The target is an Arc family DNA-binding protein from Gammaproteobacteria. The site of interest is the edge of a beta sheet, together with the helix and loops beside it.

Target sequence: MSREDPQLRIRLPAQLKEEIEIAAKSNNRSMNAEIVHRLGSVPVIGTANNEVLSAKAVLRIAKQARQQLPDLIYSMTINEMSQKAKMGHTRFKIDLRSFALNGLSLAERENILKHTVDSLMNAGFVVRINAPEHTDLLIEALE

Starting design, a 64-residue minibinder: MSEYEYELNGEPITREEFERIARENGVSPPPRGLPEDYLIIEFRNREGEPLRLERRRRRRRRRR

Folding the sequences together gives this model.
């Protein structure tokens, strides 16, 4: 469209570059147009390429999510505790419901929470967990 | 027979032992009201050892 559009220079893994070239050719458009289309599209989970519908795709998505969850929960927990501690609180209730841990096995739930729980114990807190759904952490400073 | 089963680090303990260990380590008693079916409490004791206290509601036995 406009020649005044900003330019972006990126490095792509060779496999991804080839994948985009094949898709661009299949869609009868340039590499640039294919990339812009992919970045400008609102992702609809499981509809664009049916990955969510296959068992292999579900397992891959779940594995990636499980790898990210421990850090997300830790960061949220520390941030909420810090905010409440600045208000003088020494007891903290952390709501885990948005992570829907009750859809995972007990071992998976504990594994996802392990870093947070271990870190808090090492920092001198008591951690209470409402099992087996693991909907809350109640964290108390030991005095 | 208590309504709950108690464990320390995976080993069965009595309610009295559970409450003593919590108290000795400054751990607040569970909140009043309907207790959770399964409560996990994790902390380190004065020696730095990790302790995991568990309280599970006993399953109700069926009659007849």

The binder lays its second strand along that edge, with Tyr38, Ile40 and Glu42 making backbone hydrogen bonds to the target's Ala131, Ile129 and Val127. Every structure and outcome here is a computer prediction, with nothing measured in a lab. Each mutant is made from the best design so far, which we call the parent.

We begin with Glu42Leu. The binder's Glu42 rests against Val117 and Met121 on the target's helix. Is the predicted effect on affinity positive, negative, or null?

Positive, so this mutant becomes the parent. Leucine touches the same residues and keeps the backbone bond. The likely gain is chemical: burying a carboxylate against hydrophobic side chains strips away its water without compensation, whereas burying leucine is favorable.

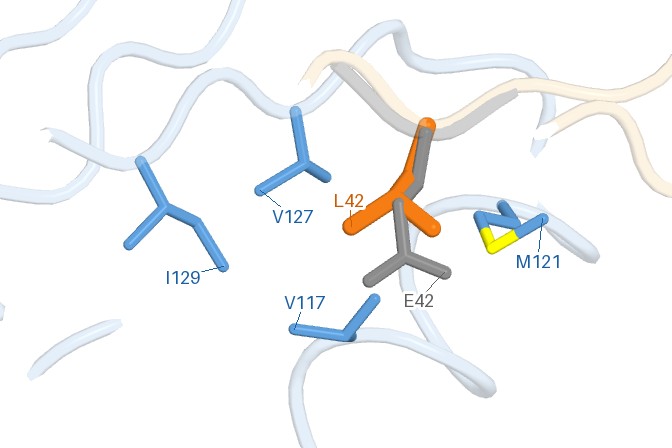
Glu42Leu, with the old side chain in gray, the new one in orange, and the target's Val117, Met121, Val127 and Ile129 in blue. Only one of the repeated predictions is pictured each time, with dashes for its possible hydrogen bonds; the text counts only contacts that most of the models share.

Next door on the strand, the binder's Phe43 lies against the target's Val126. How does Phe43Leu stack up against the parent on modelled binding?

Behind it, and phenylalanine stays. Leucine still meets Val126 and even reaches the target's Leu142, but a broad, flat ring probably covers this surface better.

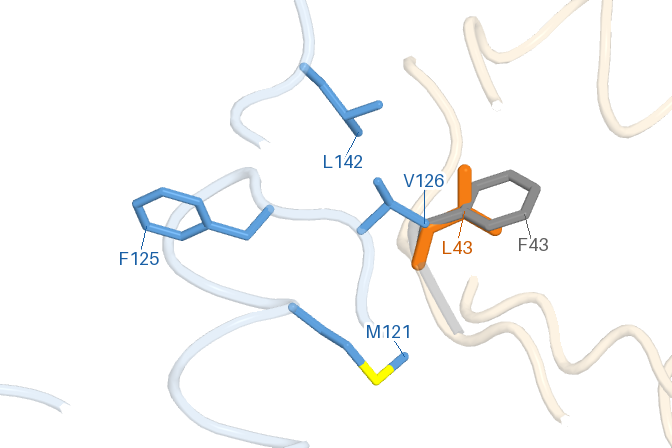
Phe43Leu beside the target's Met121, Phe125, Val126 and Leu142.

In the loop leading into that strand, the binder's Glu36 leans on the target's Asn130. Can you say whether Glu36Tyr raises predicted binding?

It does, and we carry it forward. Tyrosine keeps that contact, adds the target's Leu138 and hydrogen-bonds to its Asp136. A ring tipped with a hydroxyl plausibly suits this mixed patch better than a negative charge near an aspartate.

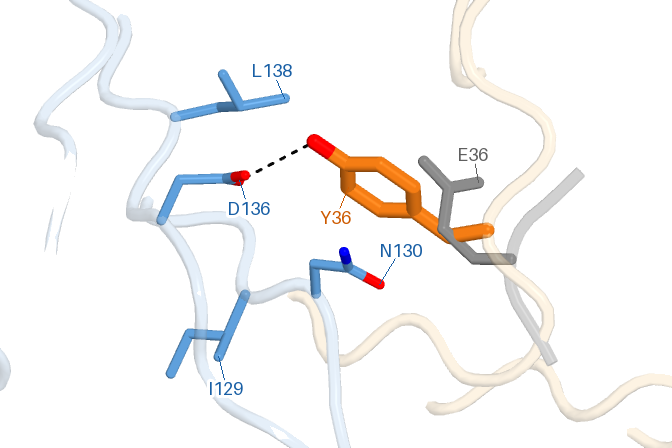
Glu36Tyr with the target's Asn130, Asp136 and Leu138.

Ala22, in the binder's helix, has no lasting contact with the target. If our budget covers only mutants expected to improve binding, does Ala22His qualify?

It qualifies; predicted binding goes up, and His22 joins the parent. Histidine makes no lasting contact either, though the binder's Val27 now meets the target's Leu142. The swap may reposition the loop carrying Val27, but the contacts leave the cause uncertain.

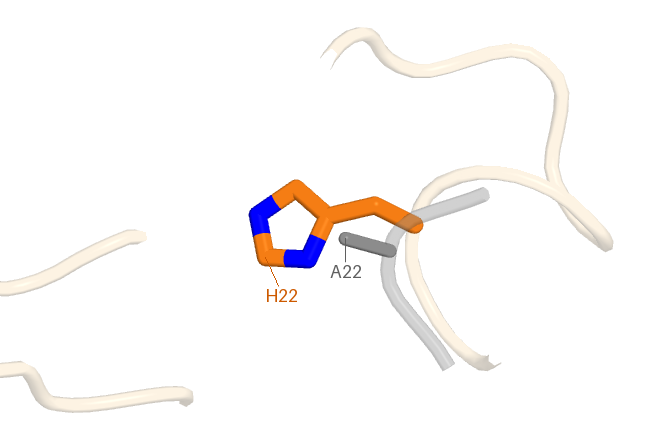
Ala22His on the binder, with no target residue near enough to draw.

Now take Leu42Glu, which returns glutamate to the spot where the binder's leucine touches the target's Val117 and Met121. Is the computed effect on affinity positive, negative, or null?

Negative, so leucine remains. Both contacts and the backbone bond survive, which again points to the cost of placing a charge on a hydrophobic patch.

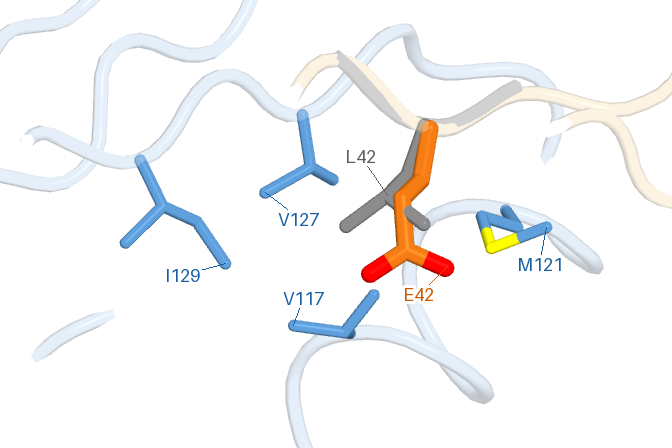
Leu42Glu facing the target's Val117, Met121, Val127 and Ile129.

The binder's loop residue Ser28 makes a backbone hydrogen bond with the target's Arg128. Where does Ser28Glu stand against the parent on predicted binding?

Roughly level, and we keep serine. You might expect glutamate to form a salt bridge with the arginine, but only the same backbone bond appears, so the charge seems to add nothing.

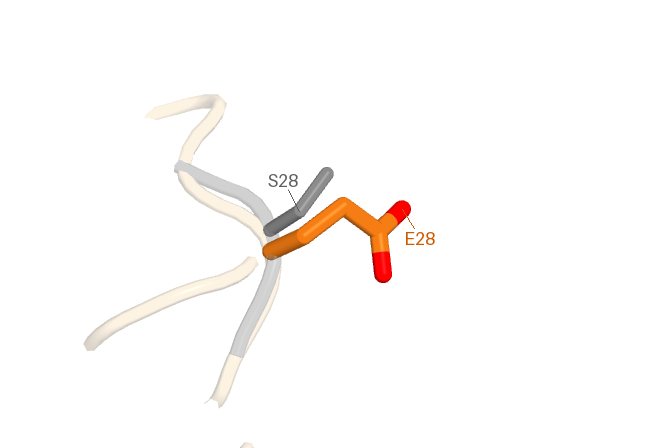
Ser28Glu in the binder's loop, with no target residue close enough to be shown.

Return to the binder's Phe43, resting on the target's Val126. Does Phe43Tyr raise modelled binding?

It doesn't; the prediction is flat, and the parent is unchanged. Tyrosine holds the same contact, and its hydroxyl finds no partner on the target. Set beside the leucine result, this suggests that the aromatic ring is what matters.

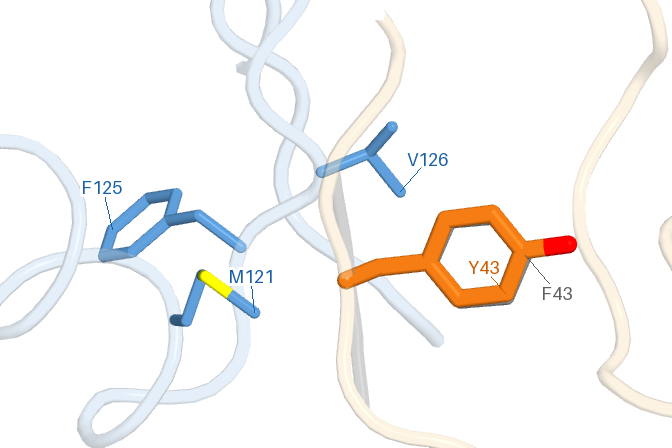
Phe43Tyr near the target's Met121, Phe125 and Val126.

The binder's loop residue Val27 nestles against the target's Val126 and Leu142. We can pay only for predicted improvements, so does Val27Tyr make the cut?

It doesn't; computed binding goes down, and valine stays. Tyrosine touches the same residues, so the contacts alone don't explain the drop. Perhaps the larger ring fits awkwardly between loop and target.

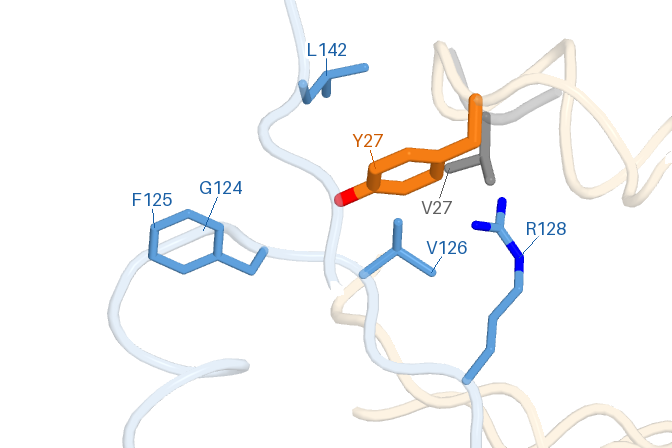
Val27Tyr among the target's Phe125, Val126, Arg128 and Leu142.

Consider Leu42Tyr, which places a ring where the binder's leucine meets the target's Val117 and Met121. Is the expected effect on affinity positive, negative, or null?

Null, and the parent keeps leucine. Tyrosine preserves the existing contacts and extends to the target's Ile129, while the binder's Tyr36 and Pro50 settle against the target's Asp136 and Met121, respectively. The cost of partly burying a hydroxyl may cancel the extra packing.

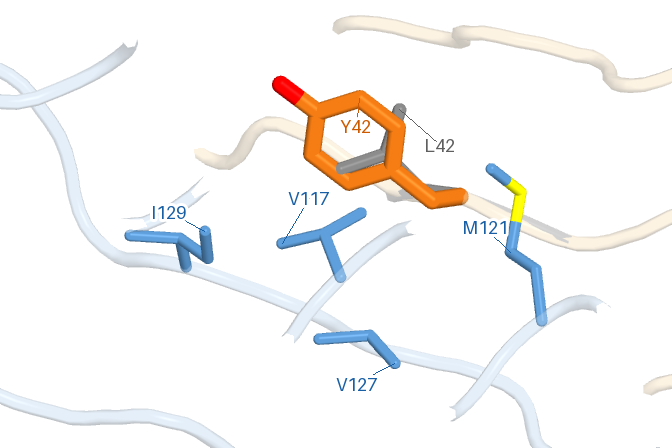
Leu42Tyr with the target's Val117, Met121, Val127 and Ile129.

On the same strand, the binder's Ile40 pairs its backbone with the target's Ile129 and touches its Ala131. How does Ile40Val compare with the parent on computed binding?

About even, so isoleucine stays. The shorter valine loses Ala131 but keeps the backbone bond, suggesting that strand pairing matters more here than that side-chain contact.

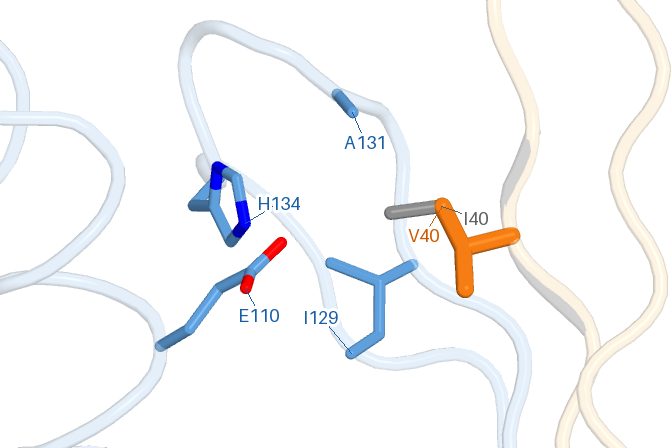
Ile40Val near the target's Glu110, Ile129, Ala131 and His134.

The binder's strand residue Tyr38 shares a backbone bond with the target's Ala131 and lies over both that residue and the adjacent Pro132. Would you say Tyr38Lys raises predicted binding?

It doesn't; the result is flat, and the swap is dropped. Lysine keeps both interactions with Ala131 but loses Pro132. Elsewhere, the binder's Arg52 loses its salt bridge to the target's Glu110, while its Tyr36 gains contact with the target's Asp136. Again the backbone seems to do the main work.

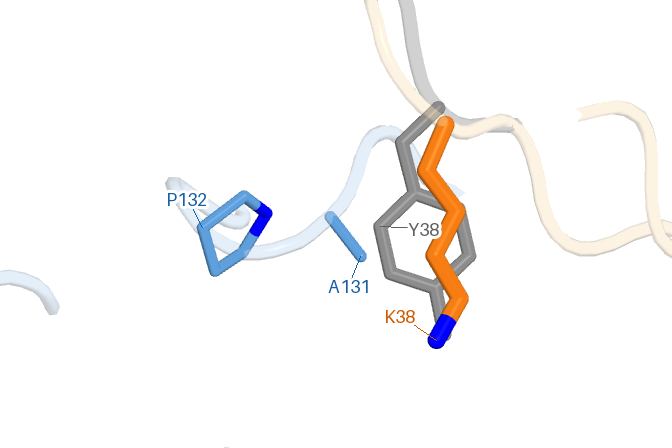
Tyr38Lys beside the target's Ala131 and Pro132.

In the current parent, the loop residue Tyr36 rests on the target's Asn130 and Leu138. With funds only for mutants modelled to bind better, does Tyr36Glu qualify?

It doesn't; predicted binding falls, and tyrosine is retained. Glutamate only grazes Asn130 and gives up Leu138, supporting the idea that this patch rewards a ring's broad surface.

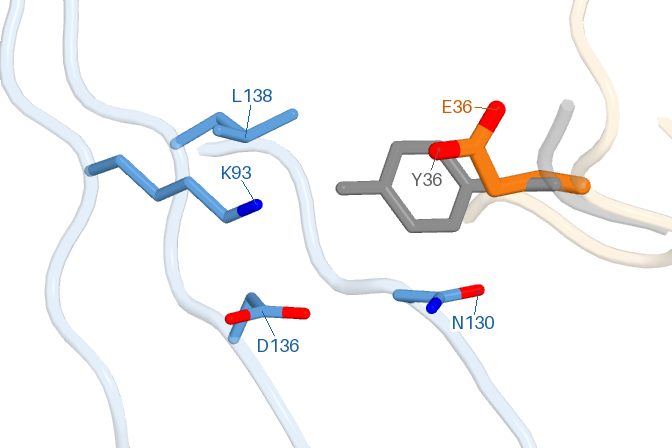
Tyr36Glu with the target's Lys93, Asn130, Asp136 and Leu138.

Gly26, in the loop after the binder's helix, just brushes the target's Leu142. Is the modelled effect of Gly26Val on affinity positive, negative, or null?

Negative, so glycine stays. The new valine takes over the target's Val126 and Leu142, and the binder's Val27 loses both. Hydrogen bonds shift too: the binder's Ser28 trades its backbone bond to the target's Arg128 for one to its Glu140, and the binder's His22 and Ser28 form new bonds to Arg128. Glycine may permit a loop shape that valine strains.

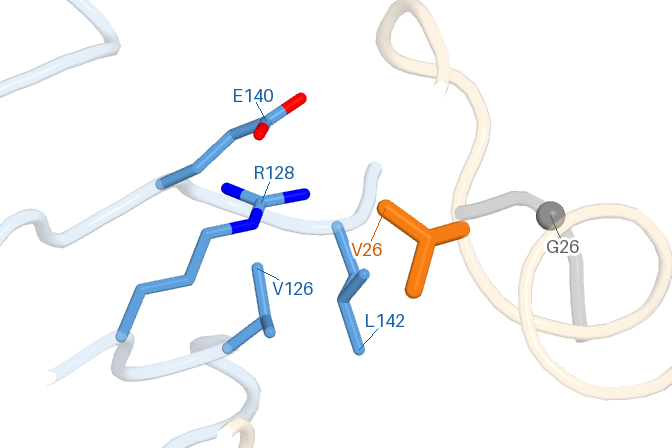
Gly26Val near the target's Val126, Arg128, Glu140 and Leu142.

Now for Leu42Phe + Arg55Gln. The binder's Leu42 touches the target's Val117 and Met121, while Arg55, on the binder's third strand, has no stable contact. How does this mutant stack up against the parent on predicted binding?

Ahead of it, and both swaps are carried forward. Phe42 keeps Val117 and the backbone bond, exchanging Met121 for the target's Ile129, and Gln55 stays clear of the interface. The binder's Ser28 gains hydrogen bonds to the target's Glu140, and its Pro30 meets the target's Arg128. A ring without a hydroxyl plausibly suits the hydrophobic patch, but neither swap is tested alone, so we cannot assign the credit.

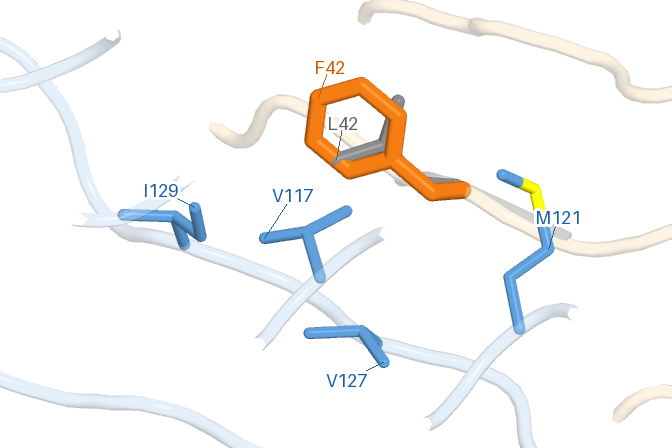
Leu42Phe against the target's Val117, Met121, Val127 and Ile129.

The binder's Phe42 now sits on the target's Val117 and Ile129. Can you tell whether Phe42Glu raises computed binding?

It doesn't; it lowers predicted binding sharply, and phenylalanine stays. The binder can no longer be placed reliably on the target, so we have no new contacts to read. Losing the ring while bringing a charge to a hydrophobic patch is the likely cause.

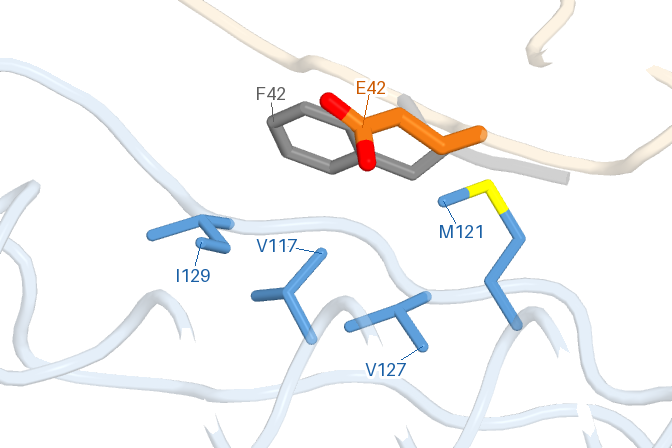
Phe42Glu, laid onto the parent's pose, with the target's Val117, Met121, Val127 and Ile129.

Take Ser28Tyr + Pro30Asp in the binder's loop. Ser28 hydrogen-bonds to the target's Arg91, Arg128 and Glu140, and Pro30 leans on that same Arg128. If only predicted gains fit our budget, does this pair qualify?

It doesn't; modelled binding goes down, and the parent stands. Tyr28 keeps only the backbone bond to Arg128, Asp30 finds no regular partner, and the binder's Pro31 leaves the target's Leu138. Losing serine's bonds or proline's stiffness could be responsible, and this mutant cannot separate them.

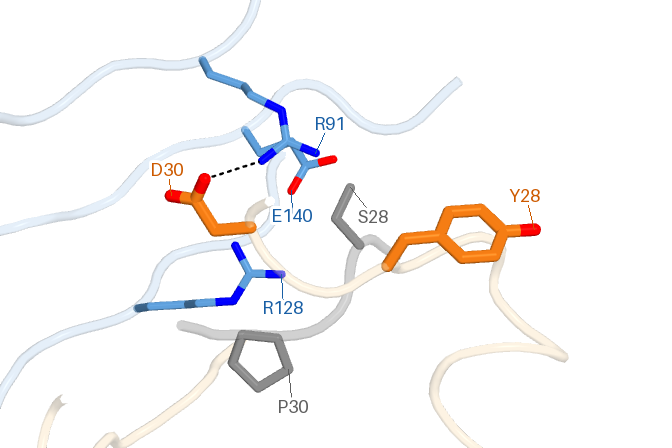
Ser28Tyr + Pro30Asp with the target's Arg91, Arg128 and Glu140.

The best design overall is the starting binder with Ala22His + Glu36Tyr + Glu42Phe + Arg55Gln. It is predicted to bind far better than the start, and its interface is modelled with confidence.

Final sequence: MSEYEYELNGEPITREEFERIHRENGVSPPPRGLPYDYLIIFFRNREGEPLRLEQRRRRRRRRR

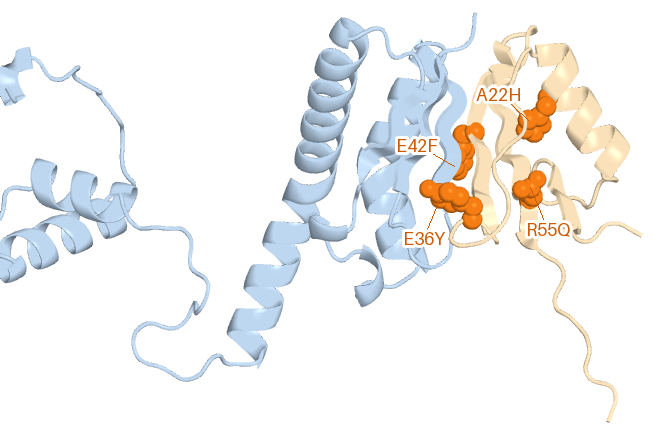
The whole final complex, with the target in pale blue, the binder in pale orange and the side chains that differ from the start as orange spheres.

So what does this target want? The predictions favor a binder strand that extends the target's sheet through backbone bonds at binder positions 38, 40 and 42, with some side-chain freedom at the first two. Position 42 does best with a hydrophobic side chain facing the target's Val117 and its neighbors: leucine or tyrosine serves, and phenylalanine appears in the best design alongside Gln55. The predictions also favor an aromatic ring at binder position 43 over the target's Val126, and tyrosine at position 36 against the target's Asn130, Asp136 and Leu138.

In the binder's loop they favor keeping Gly26, a compact Val27, and Ser28 together with Pro30, while His22 in the helix appears to help indirectly. The binder's Arg44 and Arg52 add polar links to the target's Asn122 and Glu110, though neither arginine is tested by a swap. The predictions argue against glutamate at binder position 36 and above all at 42, against trading the ring at 43 for leucine, and against extra bulk at 26 or 27, even when it brings new contacts.